Q: The target is sirohydrochlorin cobaltochelatase from Brachymonas denitrificans: MTEMDGALLVAHGSRDPAWSQPFEAVAQLLKAGRPGLAVELGFVEIQEPKCLAAGDALARQGCRHVLVIPMFLGAGHHVRVDMAKLLEQLSANWRGVEWRLAPAIGEMPAFHQAVAGVLNEALRTRLDV

The starting minibinder is: MEKIRIRLPNTQAGRLLANLLIQDIAGGDVEYVNPPDDDADYIEVTFIKKNGKWKARQKFVKK

Computed backbone of the complex, before any changes:
Amino acid sequence: MTEMDGALLVAHGSRDPAWSQPFEAVAQLLKAGRPGLAVELGFVEIQEPKCLAAGDALARQGCRHVLVIPMFLGAGHHVRVDMAKLLEQLSANWRGVEWRLAPAIGEMPAFHQAVAGVLNEALRTRLDV
Amino acid sequence: MEKIRIRLPNTQAGRLLANLLIQDIAGGDVEYVNPPDDDADYIEVTFIKKNGKWKARQKFVKK
């Protein structure tokens, strides 16, 4: 069975609690579009919950097939290393769970279209100056 | 001193893009000039490079 029953959104943490709000909005939209999908947001550093704890939560909810989604523009060296370590740790902790790494969202064609929409709005506003 | 300032729509997509840019450029080092405000007309993100490191400021702007 290849259908995902869990999604782990991974972002960089920040000291300001407002930082999580846009990532939480994505998580809510994903849940709304897929009612049977468990979704957790985890942070690489600074902010809680950390990625490992968020992944543990998905496993404890009974997920068997989890897509790990890096919420970054690109998967540079540091992102790739951090994600590899995370998947190793989760796989070691939860042998009955398949953890699959998605491309970073910034590498997805659908995201490119969404970005163009945002930039078109910004350019429309700047044309009045 | 290097300074980059961008204006983004005050929408869910615009707020997400702001955070993604801040992660990529400044590693999440952001100061909120004011709290997120649904009534703001747009978001202004300013990146400032000091001592080889980028920092970001995010401002919710009303006309």
């Amino acid at each position: 069975m290849t259908e995902m029953d869990g999604a782990l959104l991974v972002a960089h943490g920040s000291r300001d609690p407002a930082w999580s709000q846009p990532f939480e909005a994505v998580a809510q939209l994903l849940k709304a579009g897929r009612p049977g999908l468990a979704v957790e947001l985890g942070f690489v550093e600074i902010q809680e919950p950390k990625c490992l704890a968020a992944g543990d939560a998905l496993a404890r909810q009974g997920c068997r097939h989890v897509l790990v989604i890096p919420m970054f523009l690109g998967a540079g060296h540091h992102v790739r290393v951090d994600m590899a370590k995370l998947l190793e740790q989760l796989s070691a902790n939860w042998r009955g769970v398949e953890w699959r790494l998605a491309p970073a969202i910034g590498e997805m064609p659908a995201f490119h279209q969404a970005v163009a929409g945002v930039l078109n709005e910004a350019l429309r506003t700047r044309l009045d100056v | 001193m290097e300074k980059i300032r961008i204006r983004l729509p005050n929408t869910q997509a615009g707020r997400l893009l702001a955070n993604l840019l801040i992660q990529d450029i400044a590693g999440g080092d952001v100061e909120y000039v004011n709290p997120p405000d649904d009534d703001a007309d747009y978001i202004e993100v300013t990146f400032i490079k000091k001592n080889g490191k980028w920092k970001a400021r995010q401002k919710f702007v009303k006309k």

A: Every structure and change in binding described here is predicted, not measured.

Q: Binder K63, at the end of the chain, has no stable contact with the target. Is binding lost with K63R?

A: No, it's predicted to be preserved. The arginine finds no lasting partner either, which probably explains the tolerance, although binder R7 now meets target L127. The parent stays.

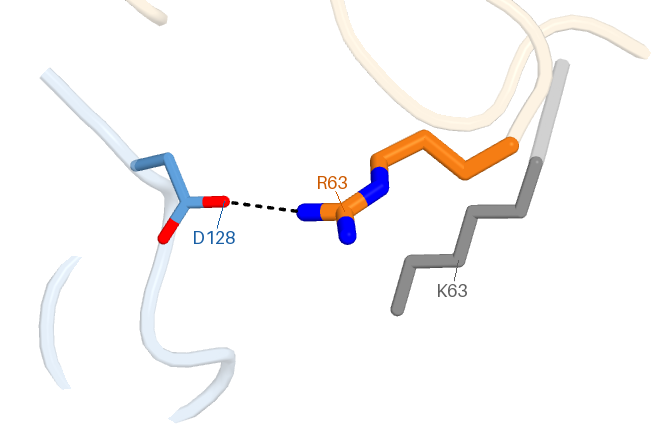
K63R near target D128, with the old side chain gray, the new one orange and the target blue. Each close-up shows one of several predicted models, with close polar atoms joined by dashes; the text follows the consensus of the predictions, so the two can differ.

Q: Binder L16, in the helix, rests against target P22, F23 and V26. Is L16I likely to gain or lose affinity?

A: Likely to lose a great deal, so it isn't kept. Isoleucine touches the same residues, while binder L20 gains target F72 and binder L17 loses target V115. Branching near the backbone may suit this helix poorly, but the contacts alone don't explain so large a loss.

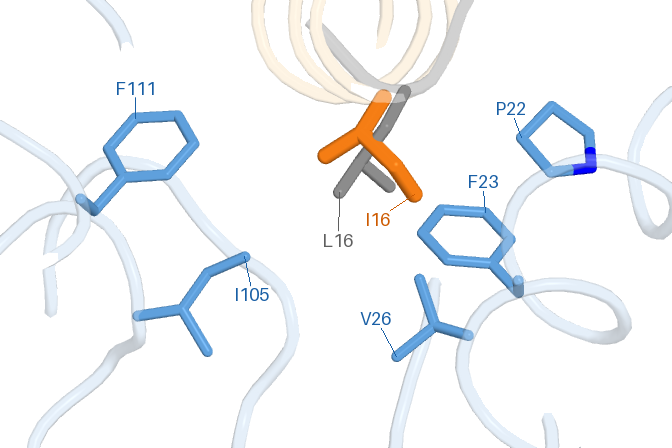
L16I among target P22, F23, V26, I105 and F111.

Q: Binder G27, in a loop, hydrogen-bonds through its backbone to target H12. Would dropping G27Q mean missing a better binder?

A: No, predicted binding is about the same, and the parent stays. Glutamine only grazes H12 and the hydrogen bond is gone, suggesting that this bond is dispensable.

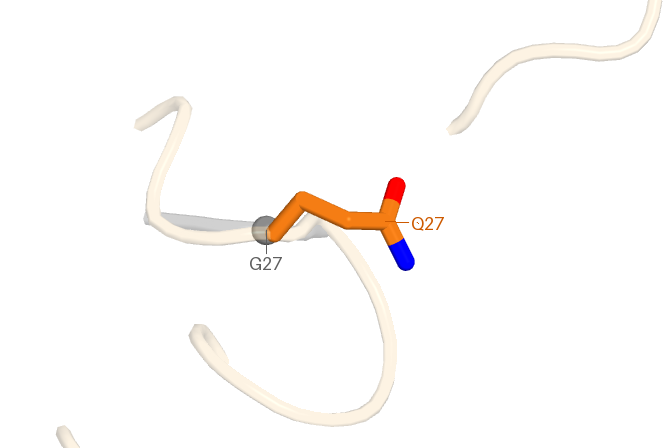
G27Q, with no target residue close enough to draw.

Q: The binder's helical Q23 hydrogen-bonds to the backbone of target H12 and M71 and touches H12, W19 and F72. Is binding better after Q23M, or not?

A: Not better; it's predicted to be worse. Methionine still meets target H12 and W19 but loses F72 and both bonds, which its nonpolar side chain cannot replace. Binder L16 also loses target V26, while binder P36 gains target Q21. The missing bonds are the likely cost, and glutamine stays.

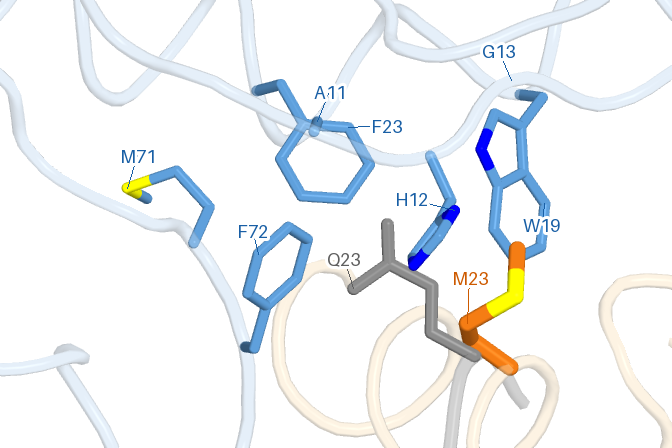
Q23M beside target H12, W19, M71 and F72.

Q: In the helix, binder N19 hydrogen-bonds to target W19's backbone and nestles against W19, P22 and F23. Binder L21 just brushes target L73. Any binding benefit from N19Q/L21W?

A: None. The pair is a large predicted liability and is set aside. This mutant can't be placed reliably on the target. Added bulk may disrupt the fit, but neither substitution can be singled out.

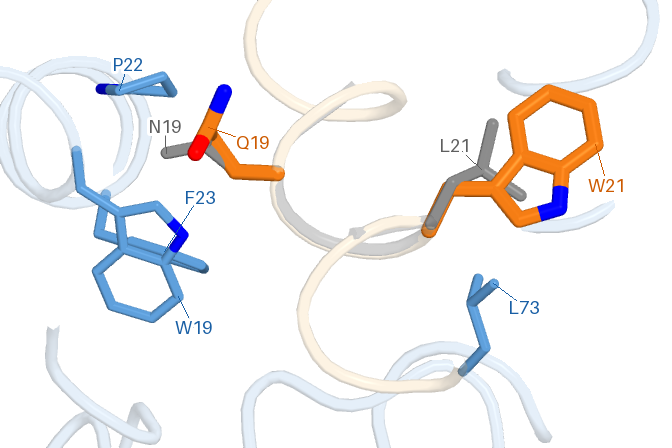
N19Q/L21W with target W19, P22, F23 and L73.

Q: Binder L20, in the helix, sits against target L73, I105 and F111. Binder Y32, on a strand, lies along target D16, A18 and W19. Is binding lost with L20E/Y32K?

A: Yes, predicted binding falls sharply, so neither is kept. The binder docks differently, with E20 against target R80 and near the like-charged E107, and K32 without a stable partner. Putting charges on two largely nonpolar contacts probably undermines the original arrangement.

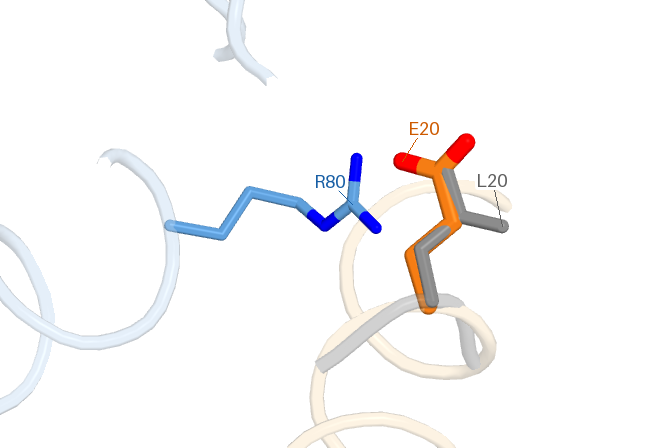
L20E near target R80, with the old binder laid onto the new pose.

Q: Binder P9, in a loop, touches target V118 and E121, and binder L16 meets target P22, F23 and V26. Is P9F/L16F likely to gain or lose affinity?

A: Likely to lose heavily, and the parent stays. No dependable bound arrangement emerges. One or both rings may be too large for the available space.

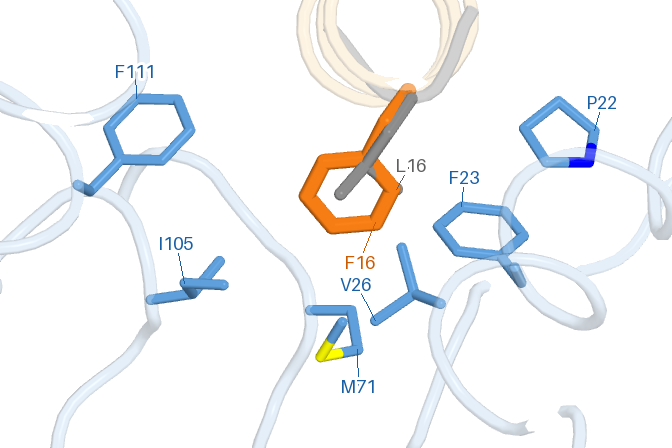
L16F among target P22, F23, V26, M71, I105 and F111.

Q: Binder G28, in a loop, makes a backbone hydrogen bond to target S14. Would dropping G28A mean missing a better binder?

A: Yes, keep it; it's predicted to bind better. Alanine retains the bond and adds contact with target H12 and W19. Its methyl group probably fills a small gap and may steady the loop. This mutant becomes the parent.

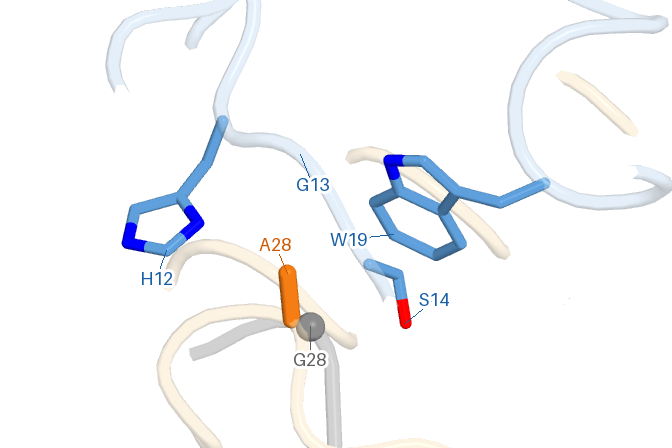
G28A beside target H12, G13, S14 and W19.

Q: In this parent, binder P9 touches target V118, E121, A122 and L127, and binder N19 keeps its bond and contacts around target W19. Is binding better after P9Q/N19D?

A: No, it's predicted to be much worse, with no trustworthy placement, so neither is kept. Losing proline's rigid ring could hurt, as could burying aspartate, which is charged and lacks asparagine's hydrogen-bond donor.

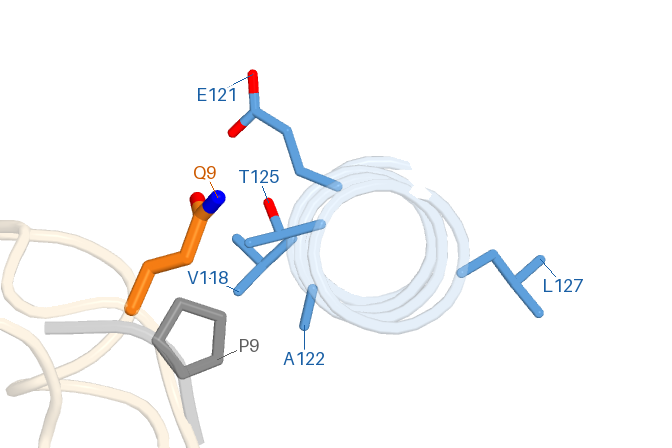
P9Q near target V118, E121, A122, T125 and L127.

Q: The binder's helical L17 now only skims target L73, F111 and V118, while binder Y42, on a strand, leans on target L127. Any benefit from L17M/Y42D?

A: None; predicted binding declines and the parent stays. Methionine grazes L73 and F111, and aspartate has no stable contact. Binder P9 loses target V118 and binder L16 loses target P22. The reduced packing may outweigh a new hydrogen bond from binder D24 to target G74's backbone.

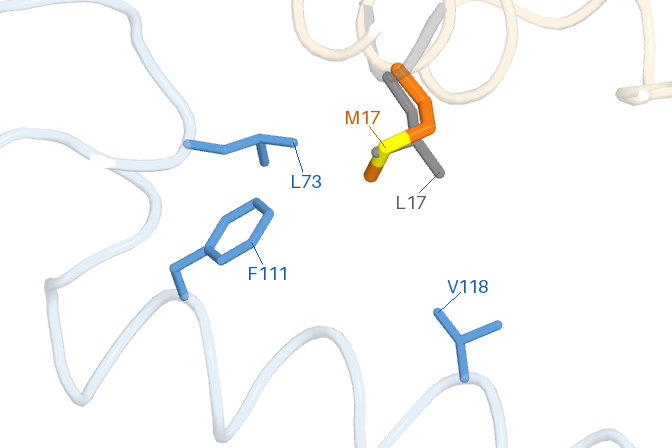
L17M near target L73, F111 and V118.

Q: In the helix, binder G14 scarcely reaches target V118, and binder D24 rests on target L73. Is binding lost with G14A/D24E?

A: No, a gain is predicted, and both join G28A in the parent. Alanine now sits against V118, while glutamate keeps the L73 contact. Both residues favor a helix more than those they replace, so helix stability may contribute alongside packing. Their separate contributions are unknown.

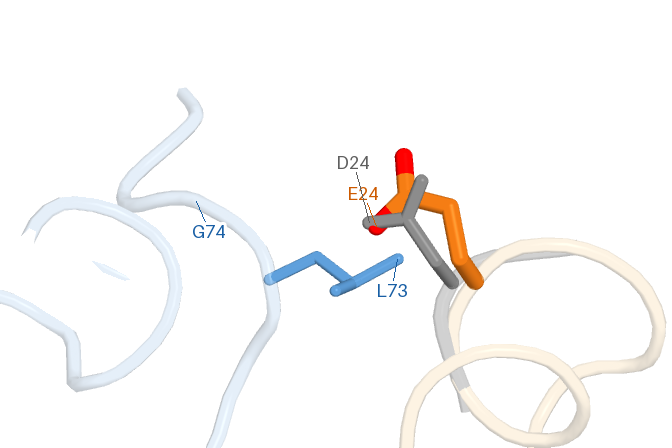
D24E beside target L73 and G74.

Q: Binder L16 still meets target P22, F23 and V26, and binder L17 now touches target V115. Is L16E/L17E likely to gain or lose affinity?

A: Likely to lose a lot, so the leucines stay. The mutant has no reliable docking position, probably because burying adjacent negative charges against a hydrophobic surface is costly.

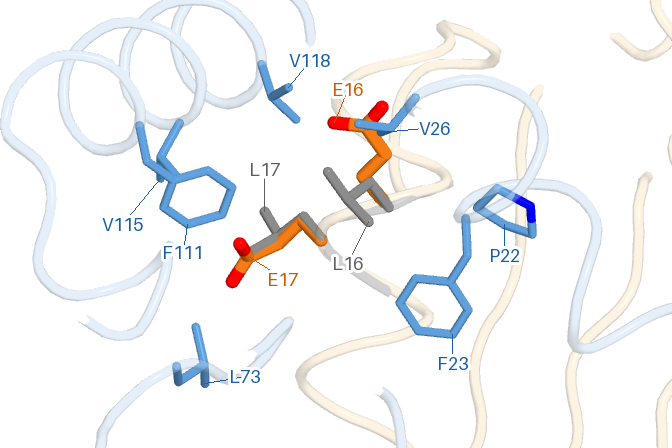
L16E/L17E laid onto the earlier design's pose, with target P22, F23, V26, L73, F111, V115 and V118.

Q: Binder Y32 lies along target D16, A18 and W19. Would dropping Y32F mean missing a better binder?

A: No, it's expected to bind about the same, and tyrosine stays. Phenylalanine keeps those contacts and adds a hydrogen bond from its backbone to target D16. The ring appears sufficient without the hydroxyl.

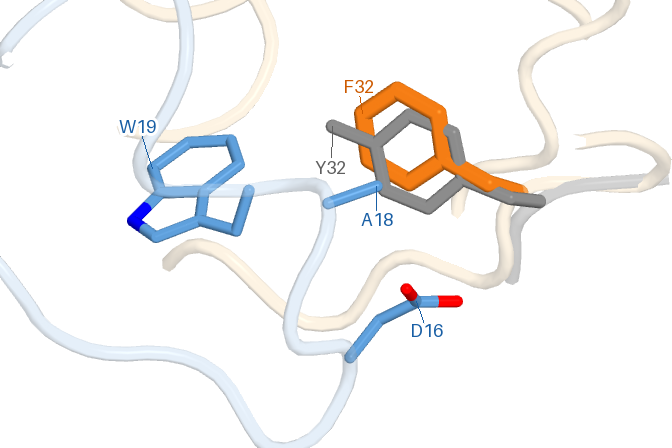
Y32F against target D16, A18 and W19.

Q: Binder Q12, in the helix, lightly brushes target A25 and L29. Binder N19 bonds to target W19's backbone, beside P22 and F23. Is binding better after Q12P/N19Q, or not?

A: It's predicted to be far worse, and neither is kept. Proline makes no lasting contact, glutamine retains asparagine's bond and neighbors, and binder L16 loses target P22. Proline may distort the helix, but both mutants containing N19Q fare badly, so the longer amide is also suspect.

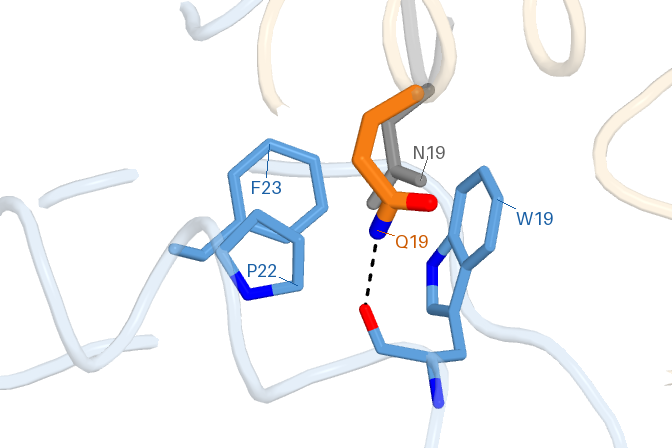
N19Q beside target W19, P22 and F23.

Q: Binder Q23 still bonds to the backbone of target H12 and M71, while binder K63 has no regular partner. Any benefit from Q23M/K63N?

A: None; it's a predicted liability, and the parent stays. Methionine touches target H12, W19 and F72 but makes neither bond, and N63 stays unengaged. Binder L20 gains target F23, and binder Y32 gains a backbone bond to target D16. As with Q23M alone, extra contacts seem unable to replace glutamine's bonds.

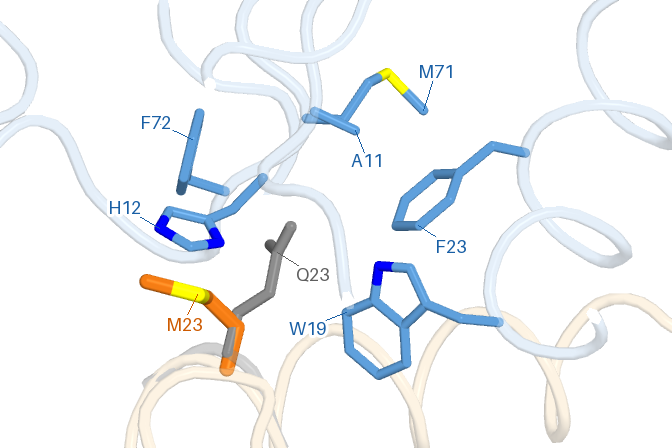
Q23M among target H12, W19, F23, M71 and F72.

Q: Binder R15, in the helix, leans on target P22. Is binding lost with R15W?

A: Yes, predicted binding drops steeply, so arginine stays. Tryptophan reaches target A18 and Q21 as well as P22, but binder N19 loses its contact with P22. The bulky ring may disturb that neighboring fit; touching more residues need not help.

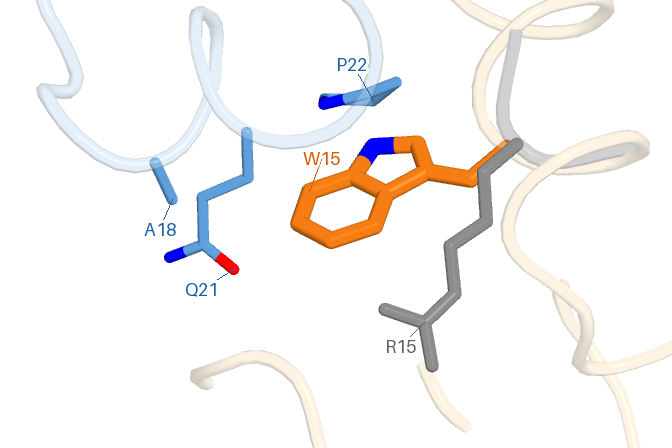
R15W beside target A18, Q21 and P22.

Q: Which design comes out best overall?

A: G14A/D24E/G28A, which has a confidently modelled interface and is predicted to bind far better than the start: MEKIRIRLPNTQAARLLANLLIQEIAGADVEYVNPPDDDADYIEVTFIKKNGKWKARQKFVKK

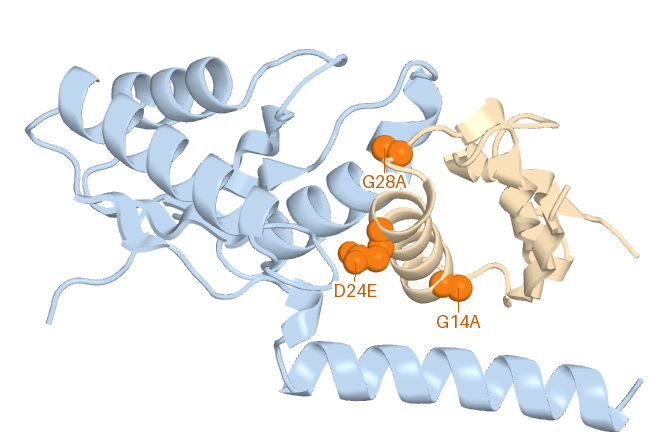
The final complex, with the target pale blue, the binder pale orange and the G14A/D24E/G28A side chains as orange spheres.

Q: What does this target want from a binder?

A: The predictions favor a helix with a hydrophobic face: binder L16 against target P22, F23 and V26, binder L17 against target V115, and binder L20 against target F72, L73, I105 and F111. Shape matters, since even isoleucine is a poor replacement at 16. Alongside these, the binder amides N19 and Q23 hydrogen-bond to the target's backbone, with the clearest evidence for Q23.

Around that core, they favor alanine at binder position 28 against target H12 and W19, and A14 with E24 as a pair against target V118 and L73. Either tyrosine or phenylalanine serves at binder position 32, while 27 and 63 tolerate the substitutions tried.

They disfavor tryptophan at 15 and methionine at 23. Charges on the hydrophobic face and replacements of binder P9 or N19 also look best avoided, though that evidence comes only from paired substitutions.